Side-chain edits at the interface of a minibinder and a Streptomyces restriction endonuclease

The target was a Streptomyces restriction endonuclease, or possibly one domain of it: MWDFTQYAHIKELRDVASKYPEVEGLVGGDYLIDPDVTVGVPGRFGTSLRAVASCKWTIRSDRAQNVRHEFNSLIKSRRGRAPHLIAVTAEPLPSRLSSLTQGMGEIDAVYHVAYSLIDEAVKEYKPLRSGSGDVSQLKHWERMTLQGRLRDYRNLADDILAD

The starting design was an 89-residue minibinder: GREYKEQEVKFVSDGKEKTIKVELPADVNVDKFKVLDDEALAESLFKGKLSEEEQKKYIILLLAKKAMESDDPDEKEEARRMYELVLRR

Computed backbone of the complex, before any changes:
Amino acid sequence: MWDFTQYAHIKELRDVASKYPEVEGLVGGDYLIDPDVTVGVPGRFGTSLRAVASCKWTIRSDRAQNVRHEFNSLIKSRRGRAPHLIAVTAEPLPSRLSSLTQGMGEIDAVYHVAYSLIDEAVKEYKPLRSGSGDVSQLKHWERMTLQGRLRDYRNLADDILAD
Amino acid sequence: GREYKEQEVKFVSDGKEKTIKVELPADVNVDKFKVLDDEALAESLFKGKLSEEEQKKYIILLLAKKAMESDDPDEKEEARRMYELVLRR
């Protein structure tokens, strides 16, 4: 993790802390971040961190907060260009997905492994009565997809490499 | 006139068996399809254990289940109609 150029100063601090156990407690737990997936690209001064993905089966409020906390630490401790900070999930319930897409911008976007199936299911779940289209799950899905906060996993590679 | 009765639909939520009461036509066999909770459905979506058609049905059933838990009677009525539609297919 910390071999990327944006975090080389963190690696140096961890190396010092490992030699002096009494210091490890003072530097905090943010240095123990172990993201699920990292994508590096070559740069002038070494490998630059391009993207970090957090992979979650399902989303509950504590899991969403853990992702945001981890990503906030990556934002605050970086030197240089920020990586893409994204989540990948299989959570089928739109209201739970919305808990992950919310926040102060710690998560750039959420990518769903079964996006098209949920999109089809949500659209097929039409109200049978005229003017009664405001089922909260449908509203969550439509809002997130319209805003680009929830995306198809198949677009992930193109999205993080588009510059 | 189709006859409706209150039927108990069983599902697993947070590793525990739970039931919900749904007014469905008497000829609907609720035991034909188990309602998957969001954990089980997410595992199926991630690992691809079910056909795409089965996965779509279970997503719709999950949406209907959540709407049935609402205090809004309009939301409940739309959910019952969608539940009936999916279980007949």

The site comprised target loops bearing Trp57, Ala90, Pro92 and Leu93, the nearby Arg96, and a helical surface from Leu117 to Tyr125. The binder's first helix lay against the loops, its second spanned loops and helix, and its third reached toward target Leu128. All structures and binding outcomes described here were computed, and none was measured.

1. The first variant changed binder Val28 to Ile, Leu36 to Pro and Lys66 to Glu. The first two were loop residues without lasting target contact, while Lys66, in the second helix, touched target Leu93. Introducing these edits greatly raised predicted affinity, and the variant became the incumbent, the design on which further edits were made. Glu66 kept Leu93 and added target Gln137. An acid may have suited the neighbourhood of target Arg96, although no edit was isolated.

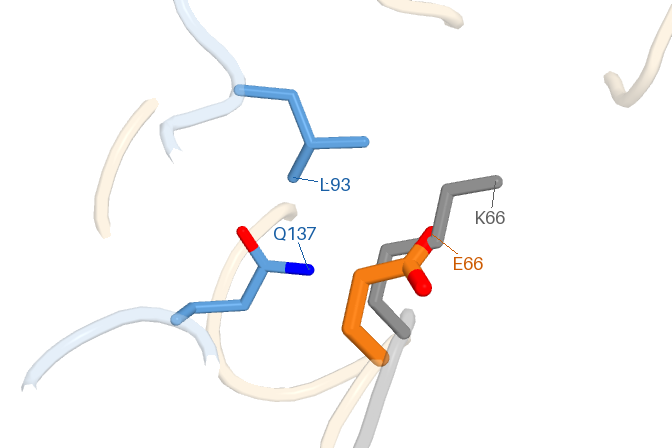
Lys66 to Glu beside target Leu93 and Gln137, with the old side chain gray, the new one orange and target residues blue. The close-ups each come from a single predicted structure, whose polar contacts are dashed; the text counts only contacts that most of the models share.

2. Two reversions followed: Ile28 to Val, away from the target, and Glu66 to Lys, against target Leu93 and Gln137. On this prediction, they would weaken binding, so the incumbent stood. Lys66 retained only Leu93. Since Pro36 remained, at least one reverted residue mattered, more plausibly the interfacial Glu66.

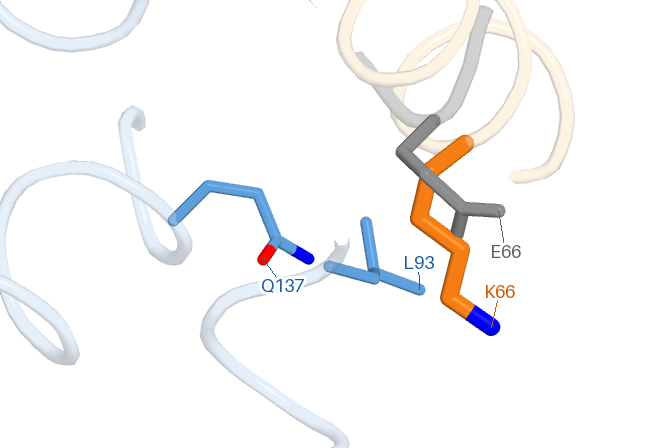
Glu66 to Lys beside target Leu93 and Gln137.

3. Here Asp38 to Trp and Ala42 to Met were examined in the first helix. Asp38 had touched target Glu91 and Pro92 and formed a salt bridge with Arg96, while Ala42 rested on target Ala90. Predicted binding was greatly diminished. Trp38 kept Glu91 and Pro92 but lost the bridge, and Met42 added target Trp57. Extra bulk probably could not replace the charge pair and may have crowded the helix.

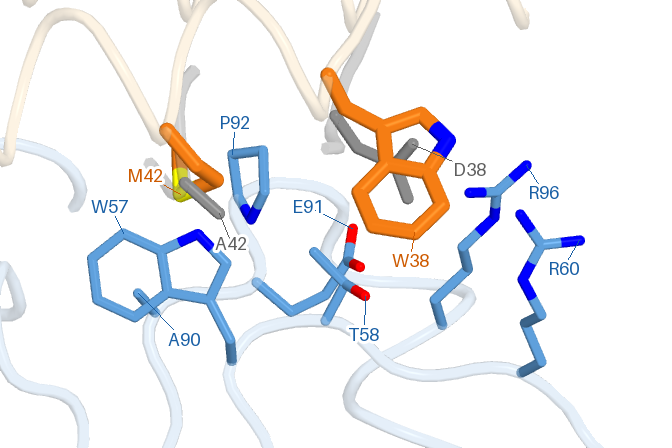
Asp38 to Trp and Ala42 to Met among target Trp57, Ala90, Glu91, Pro92 and Arg96.

4. The third helix received Glu75 to Tyr, Glu78 to Thr and Arg81 to Trp. Glu75 had touched target Val135, while Glu78 and Arg81 hydrogen-bonded to target Ser130 and the Leu128 backbone, respectively. This variant was predicted to bind far worse. It docked differently, with Tyr75 on target Leu93 and Arg96, perhaps because the lost hydrogen bonds had helped position the helix.

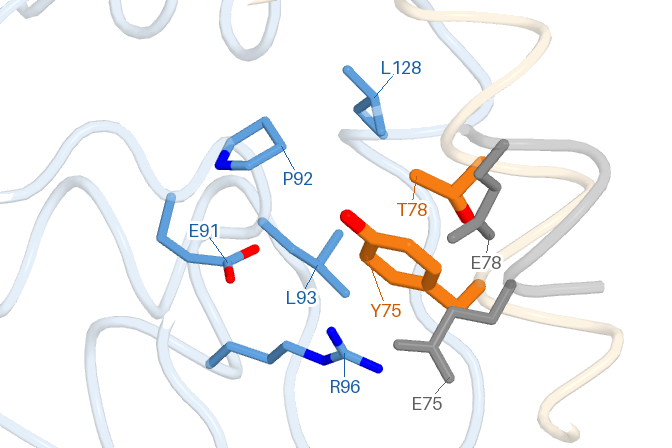
Glu78 to Thr and Glu75 to Tyr, superposed near target Leu93, Arg96 and Leu128.

5. Glu66 to Tyr and Arg81 to Lys altered, respectively, the contact with target Leu93 and Gln137 and the hydrogen bond to target Leu128. Against the incumbent, the variant was predicted to bind more weakly. Tyr66 kept only Leu93, and Lys81 found no stable partner. Losing either the acid or the hydrogen bond could have been responsible.

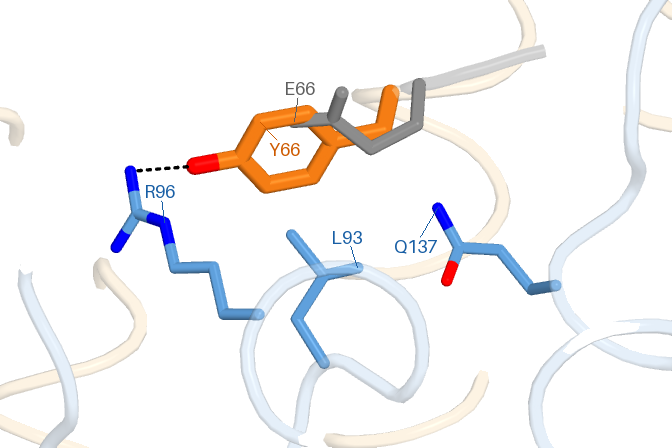
Glu66 to Tyr beside target Leu93, Arg96 and Gln137.

6. The next edits were Leu41 to Ile, Ile59 to Leu and Arg89 to His. First-helix Leu41 had touched target Pro92, second-helix Ile59 lay on target Leu117, Ile118 and Ala121, and terminal Arg89 paired with target Glu124. Introducing them lowered predicted affinity. Both aliphatic replacements kept their partners, with Leu59 adding Pro92, whereas His89 disengaged. The lost salt bridge was the likeliest cause.

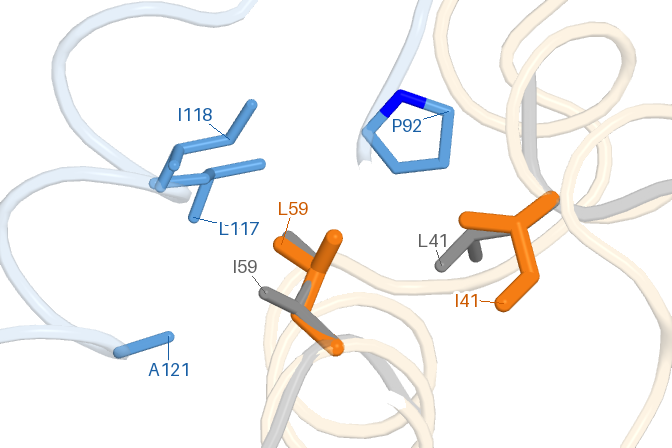
Ile59 to Leu and Leu41 to Ile against target Pro92, Leu117, Ile118 and Ala121.

7. Leu50 to Gly, in a loop, and Lys65 to Ala, in the second helix, replaced residues with no persistent target contact. On this prediction, they would strengthen binding, and the variant became the incumbent. Neither new residue engaged the target. Elsewhere, binder Ser13 gained a hydrogen bond to target Arg96, and binder Asp38 no longer approached the like-charged target Glu91. The benefit was presumably indirect.

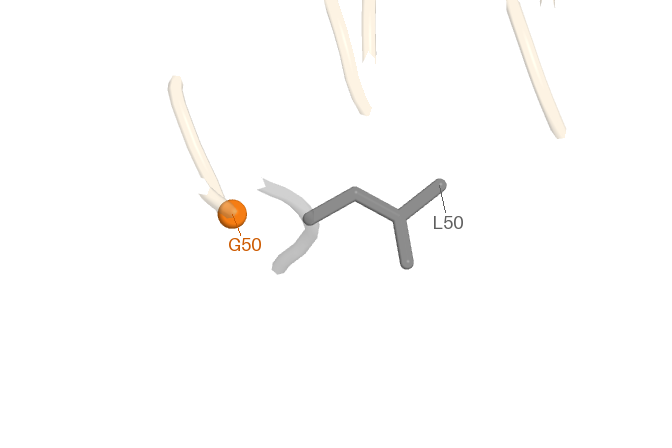
Leu50 to Gly, with no target residue near enough to draw.

8. Here Ala42 to Val, Lys56 to Asn and Arg89 to Tyr were examined. Ala42 had touched target Trp57 and Ala90, second-helix Lys56 bridged to target Glu120 and Glu124, and Arg89 also paired with Glu124. Modelled binding was sharply diminished. The binder reoriented, leaving Val42 and Asn56 unengaged and Tyr89 on target Leu117 and Glu120. Removing both positive charges probably released this acidic patch, though a branched residue at 42 may also have fitted poorly.

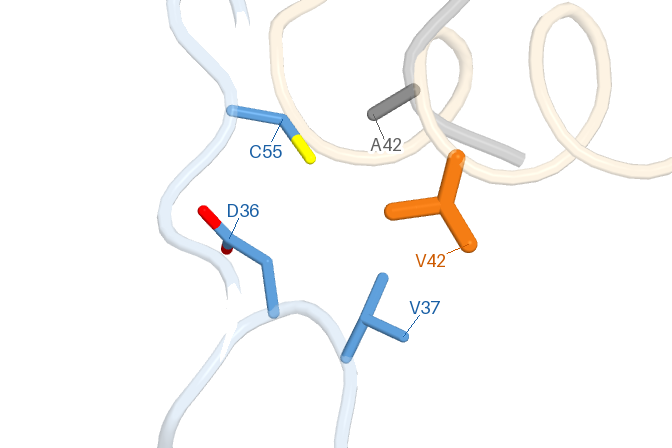
Ala42 to Val, superposed near target Asp36, Val37 and Cys55.

9. Asp14 to Gly changed a loop residue touching target Arg96, and Phe46 to Lys changed a first-helix residue lying against target Trp57, Ala90 and Val113. The variant was predicted to bind about equally well and was not adopted. Gly14 only grazed Arg96, and Lys46 kept Trp57 alone. Lysine's long, cationic side chain may have suited the indole ring enough to compensate.

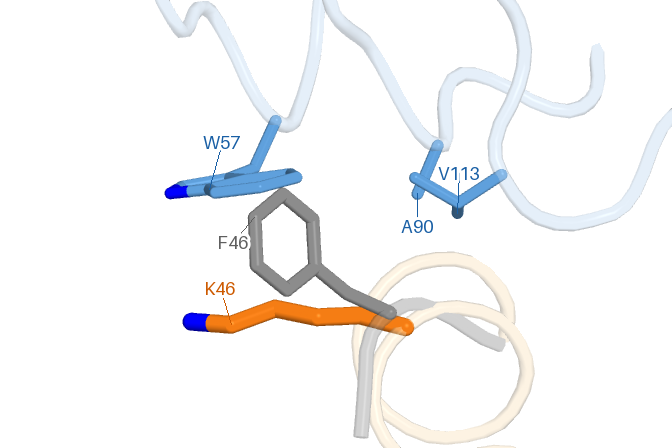
Phe46 to Lys beside target Trp57, Ala90 and Val113.

10. Glu75 to Tyr and Glu78 to Leu removed two third-helix acids, the first near target Asp134 and the second against target Pro127 and Leu128. Relative to the incumbent, computed binding was far weaker. In a different orientation, Tyr75 met target Pro92 and Leu93, and Leu78 took over surface previously held by the second helix. The new hydrophobic face may have competed with the original one.

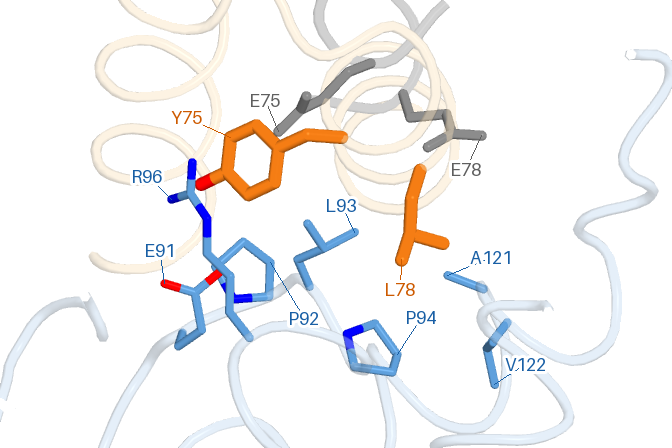
Glu78 to Leu and Glu75 to Tyr, superposed near target Pro92, Leu93, Pro94, Ala121 and Val122.

11. Glu43 to Asp, Ile59 to Lys and Glu75 to Arg came next. First-helix Glu43 had touched target Trp57, Ile59 sat on target Leu117, Ile118 and Ala121, and Glu75 lay near target Asp134. Introducing these edits greatly lowered predicted affinity. The binder could not be placed reliably, so its new contacts were unknown. Burying a charge at position 59 was a plausible cause.

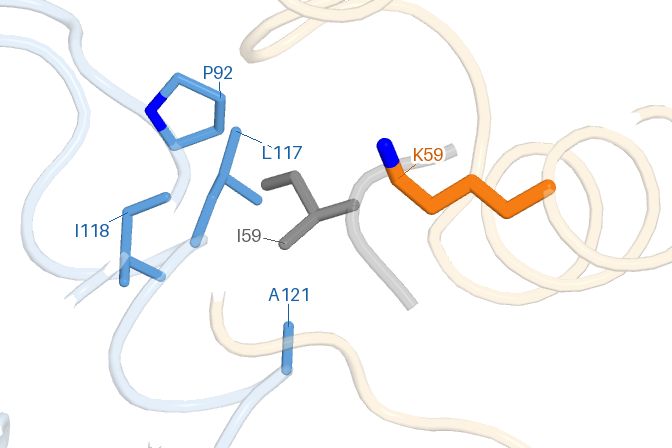
Ile59 to Lys, overlaid on the incumbent's pose beside target Pro92, Leu117, Ile118 and Ala121.

12. This variant combined Glu43 to His, Leu63 to Ile and Glu66 to Leu. Glu43 had touched target Trp57, second-helix Leu63 met target Val122, Tyr125 and Gln137, and Glu66 touched target Leu93 while bridging to Arg96. On this prediction, the edits would weaken binding. His43 kept Trp57, Ile63 traded Val122 and Tyr125 for target Leu93 and Pro94, and Leu66 lost the bridge. Either the repacking or the missing charge could have accounted for this.

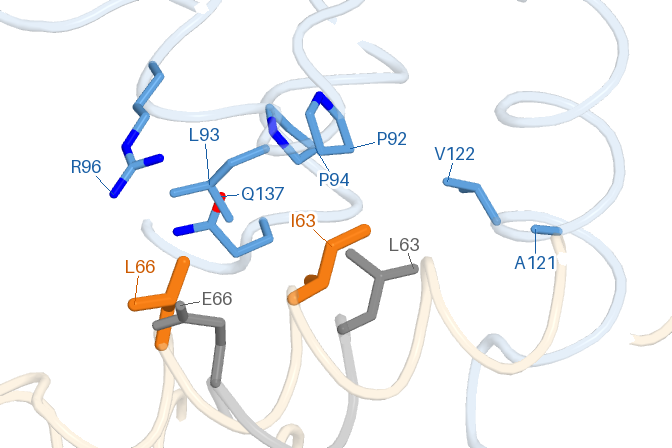
Leu63 to Ile and Glu66 to Leu among target Leu93, Pro94, Arg96, Val122 and Gln137.

13. Here Asp14 to Glu and Ala79 to Tyr were examined. Asp14 had touched target Arg96, and third-helix Ala79 only brushed target Tyr125. Expected binding was greatly diminished. The binder docked differently, with Glu14 pairing with target Arg63 and Tyr79 meeting target Glu91 and Leu93. The aromatic ring may have been too large for the original arrangement.

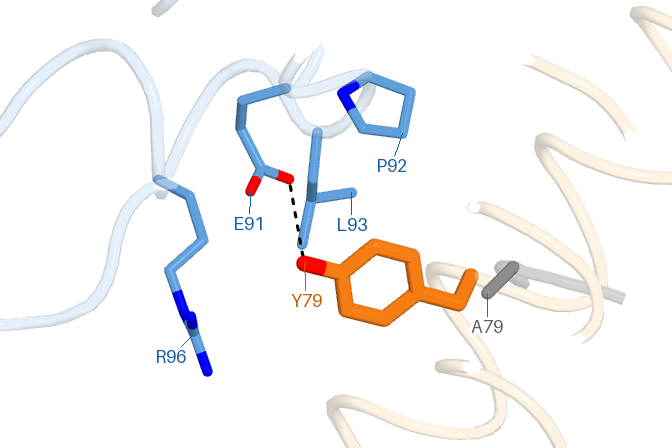
Ala79 to Tyr, superposed near target Glu91, Pro92, Leu93 and Arg96.

14. Ser13 to Leu altered a first-strand residue hydrogen-bonded to target Arg96, and Leu41 to Trp enlarged a residue resting on target Pro92. This variant was predicted to bind worse. Leu13 scarcely reached Arg96, Trp41 gained no partner beyond Pro92, and binder Glu66 lost its salt bridge. Weaker polar pairing around Arg96 probably contributed.

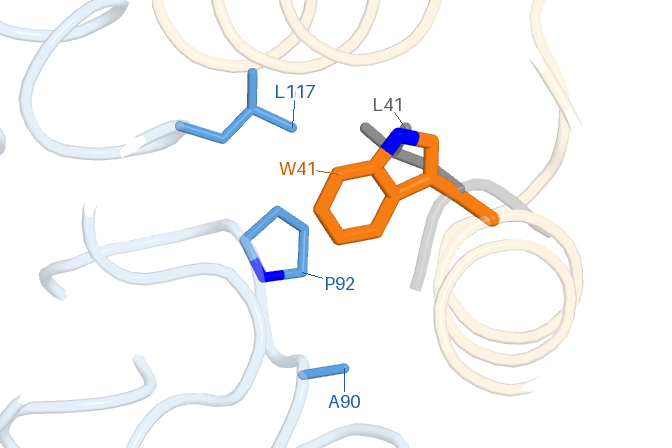
Leu41 to Trp beside target Ala90, Pro92 and Leu117.

15. Glu39 to Asp, Glu52 to Ser and Leu62 to Ala shortened side chains in the first two helices. Glu39 had touched target Thr58, Glu52 target Leu117, and Leu62 target Pro92 and Leu93. Compared with the incumbent, the variant had weaker modelled binding. All three positions lost contact and the binder shifted, suggesting that the shorter residues could not span the gap.

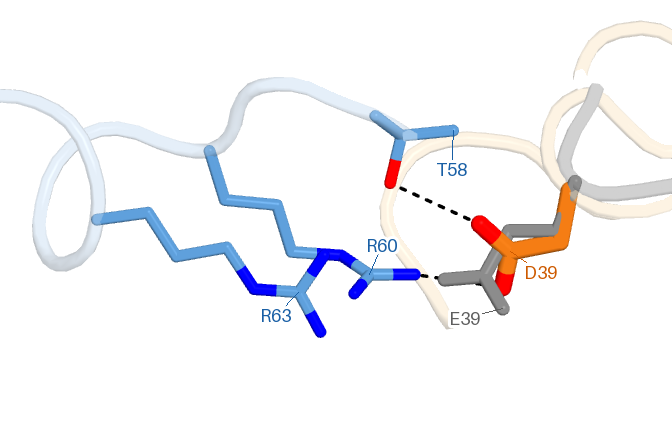
Glu39 to Asp near target Thr58, Arg60 and Arg63.

16. Ala42 to Leu and Phe46 to Ser changed two residues on target Trp57 and Ala90, while Glu78 to Ile changed one on target Pro127 and Leu128. Introducing them greatly lowered predicted affinity. In a new orientation, Leu42 met target Val37 and Cys55, Ser46 had no stable partner, and Ile78 met target Tyr125 and Gln137. Crowding at 42, lost packing at 46 or lost polarity at 78 could each have contributed.

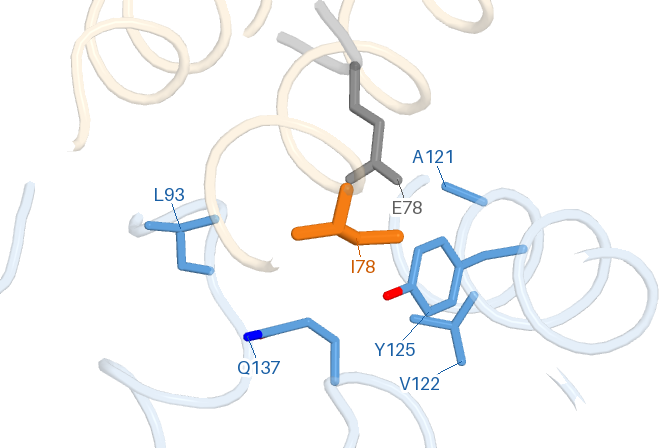
Glu78 to Ile, superposed near target Leu93, Val122, Tyr125 and Gln137.

The best design overall was variant 7, carrying Val28 to Ile, Leu36 to Pro, Leu50 to Gly, Lys65 to Ala and Lys66 to Glu. It was predicted to bind far better than the starting design, through an interface modelled with moderate confidence.

Its sequence was: GREYKEQEVKFVSDGKEKTIKVELPADINVDKFKVPDDEALAESLFKGKGSEEEQKKYIILLLAAEAMESDDPDEKEEARRMYELVLRR

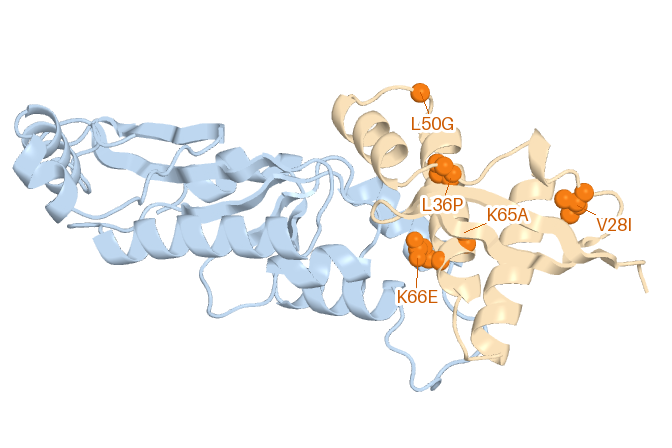
The final complex, with the target pale blue, the binder pale orange and side chains differing from the start as orange spheres.

Because edits came in groups, preferences at single positions remained inferences. The predictions favored an aliphatic centre of binder Leu41, Ile59, Leu62 and Leu63, covering target Pro92, Leu93 and the helix from Leu117 to Tyr125. Complementary polar groups flanked it: binder Asp38, Glu66 and Ser13 toward target Arg96, and binder Lys56 and Arg89 toward the acidic patch of target Glu120 and Glu124. The predictions also favored small residues at binder positions 42 and 79 and glutamates at 75 and 78, while position 46 accepted Phe or Lys against target Trp57. They disfavored variants that removed salt bridges, shortened or charged the central side chains, or added hydrophobic bulk to the third helix.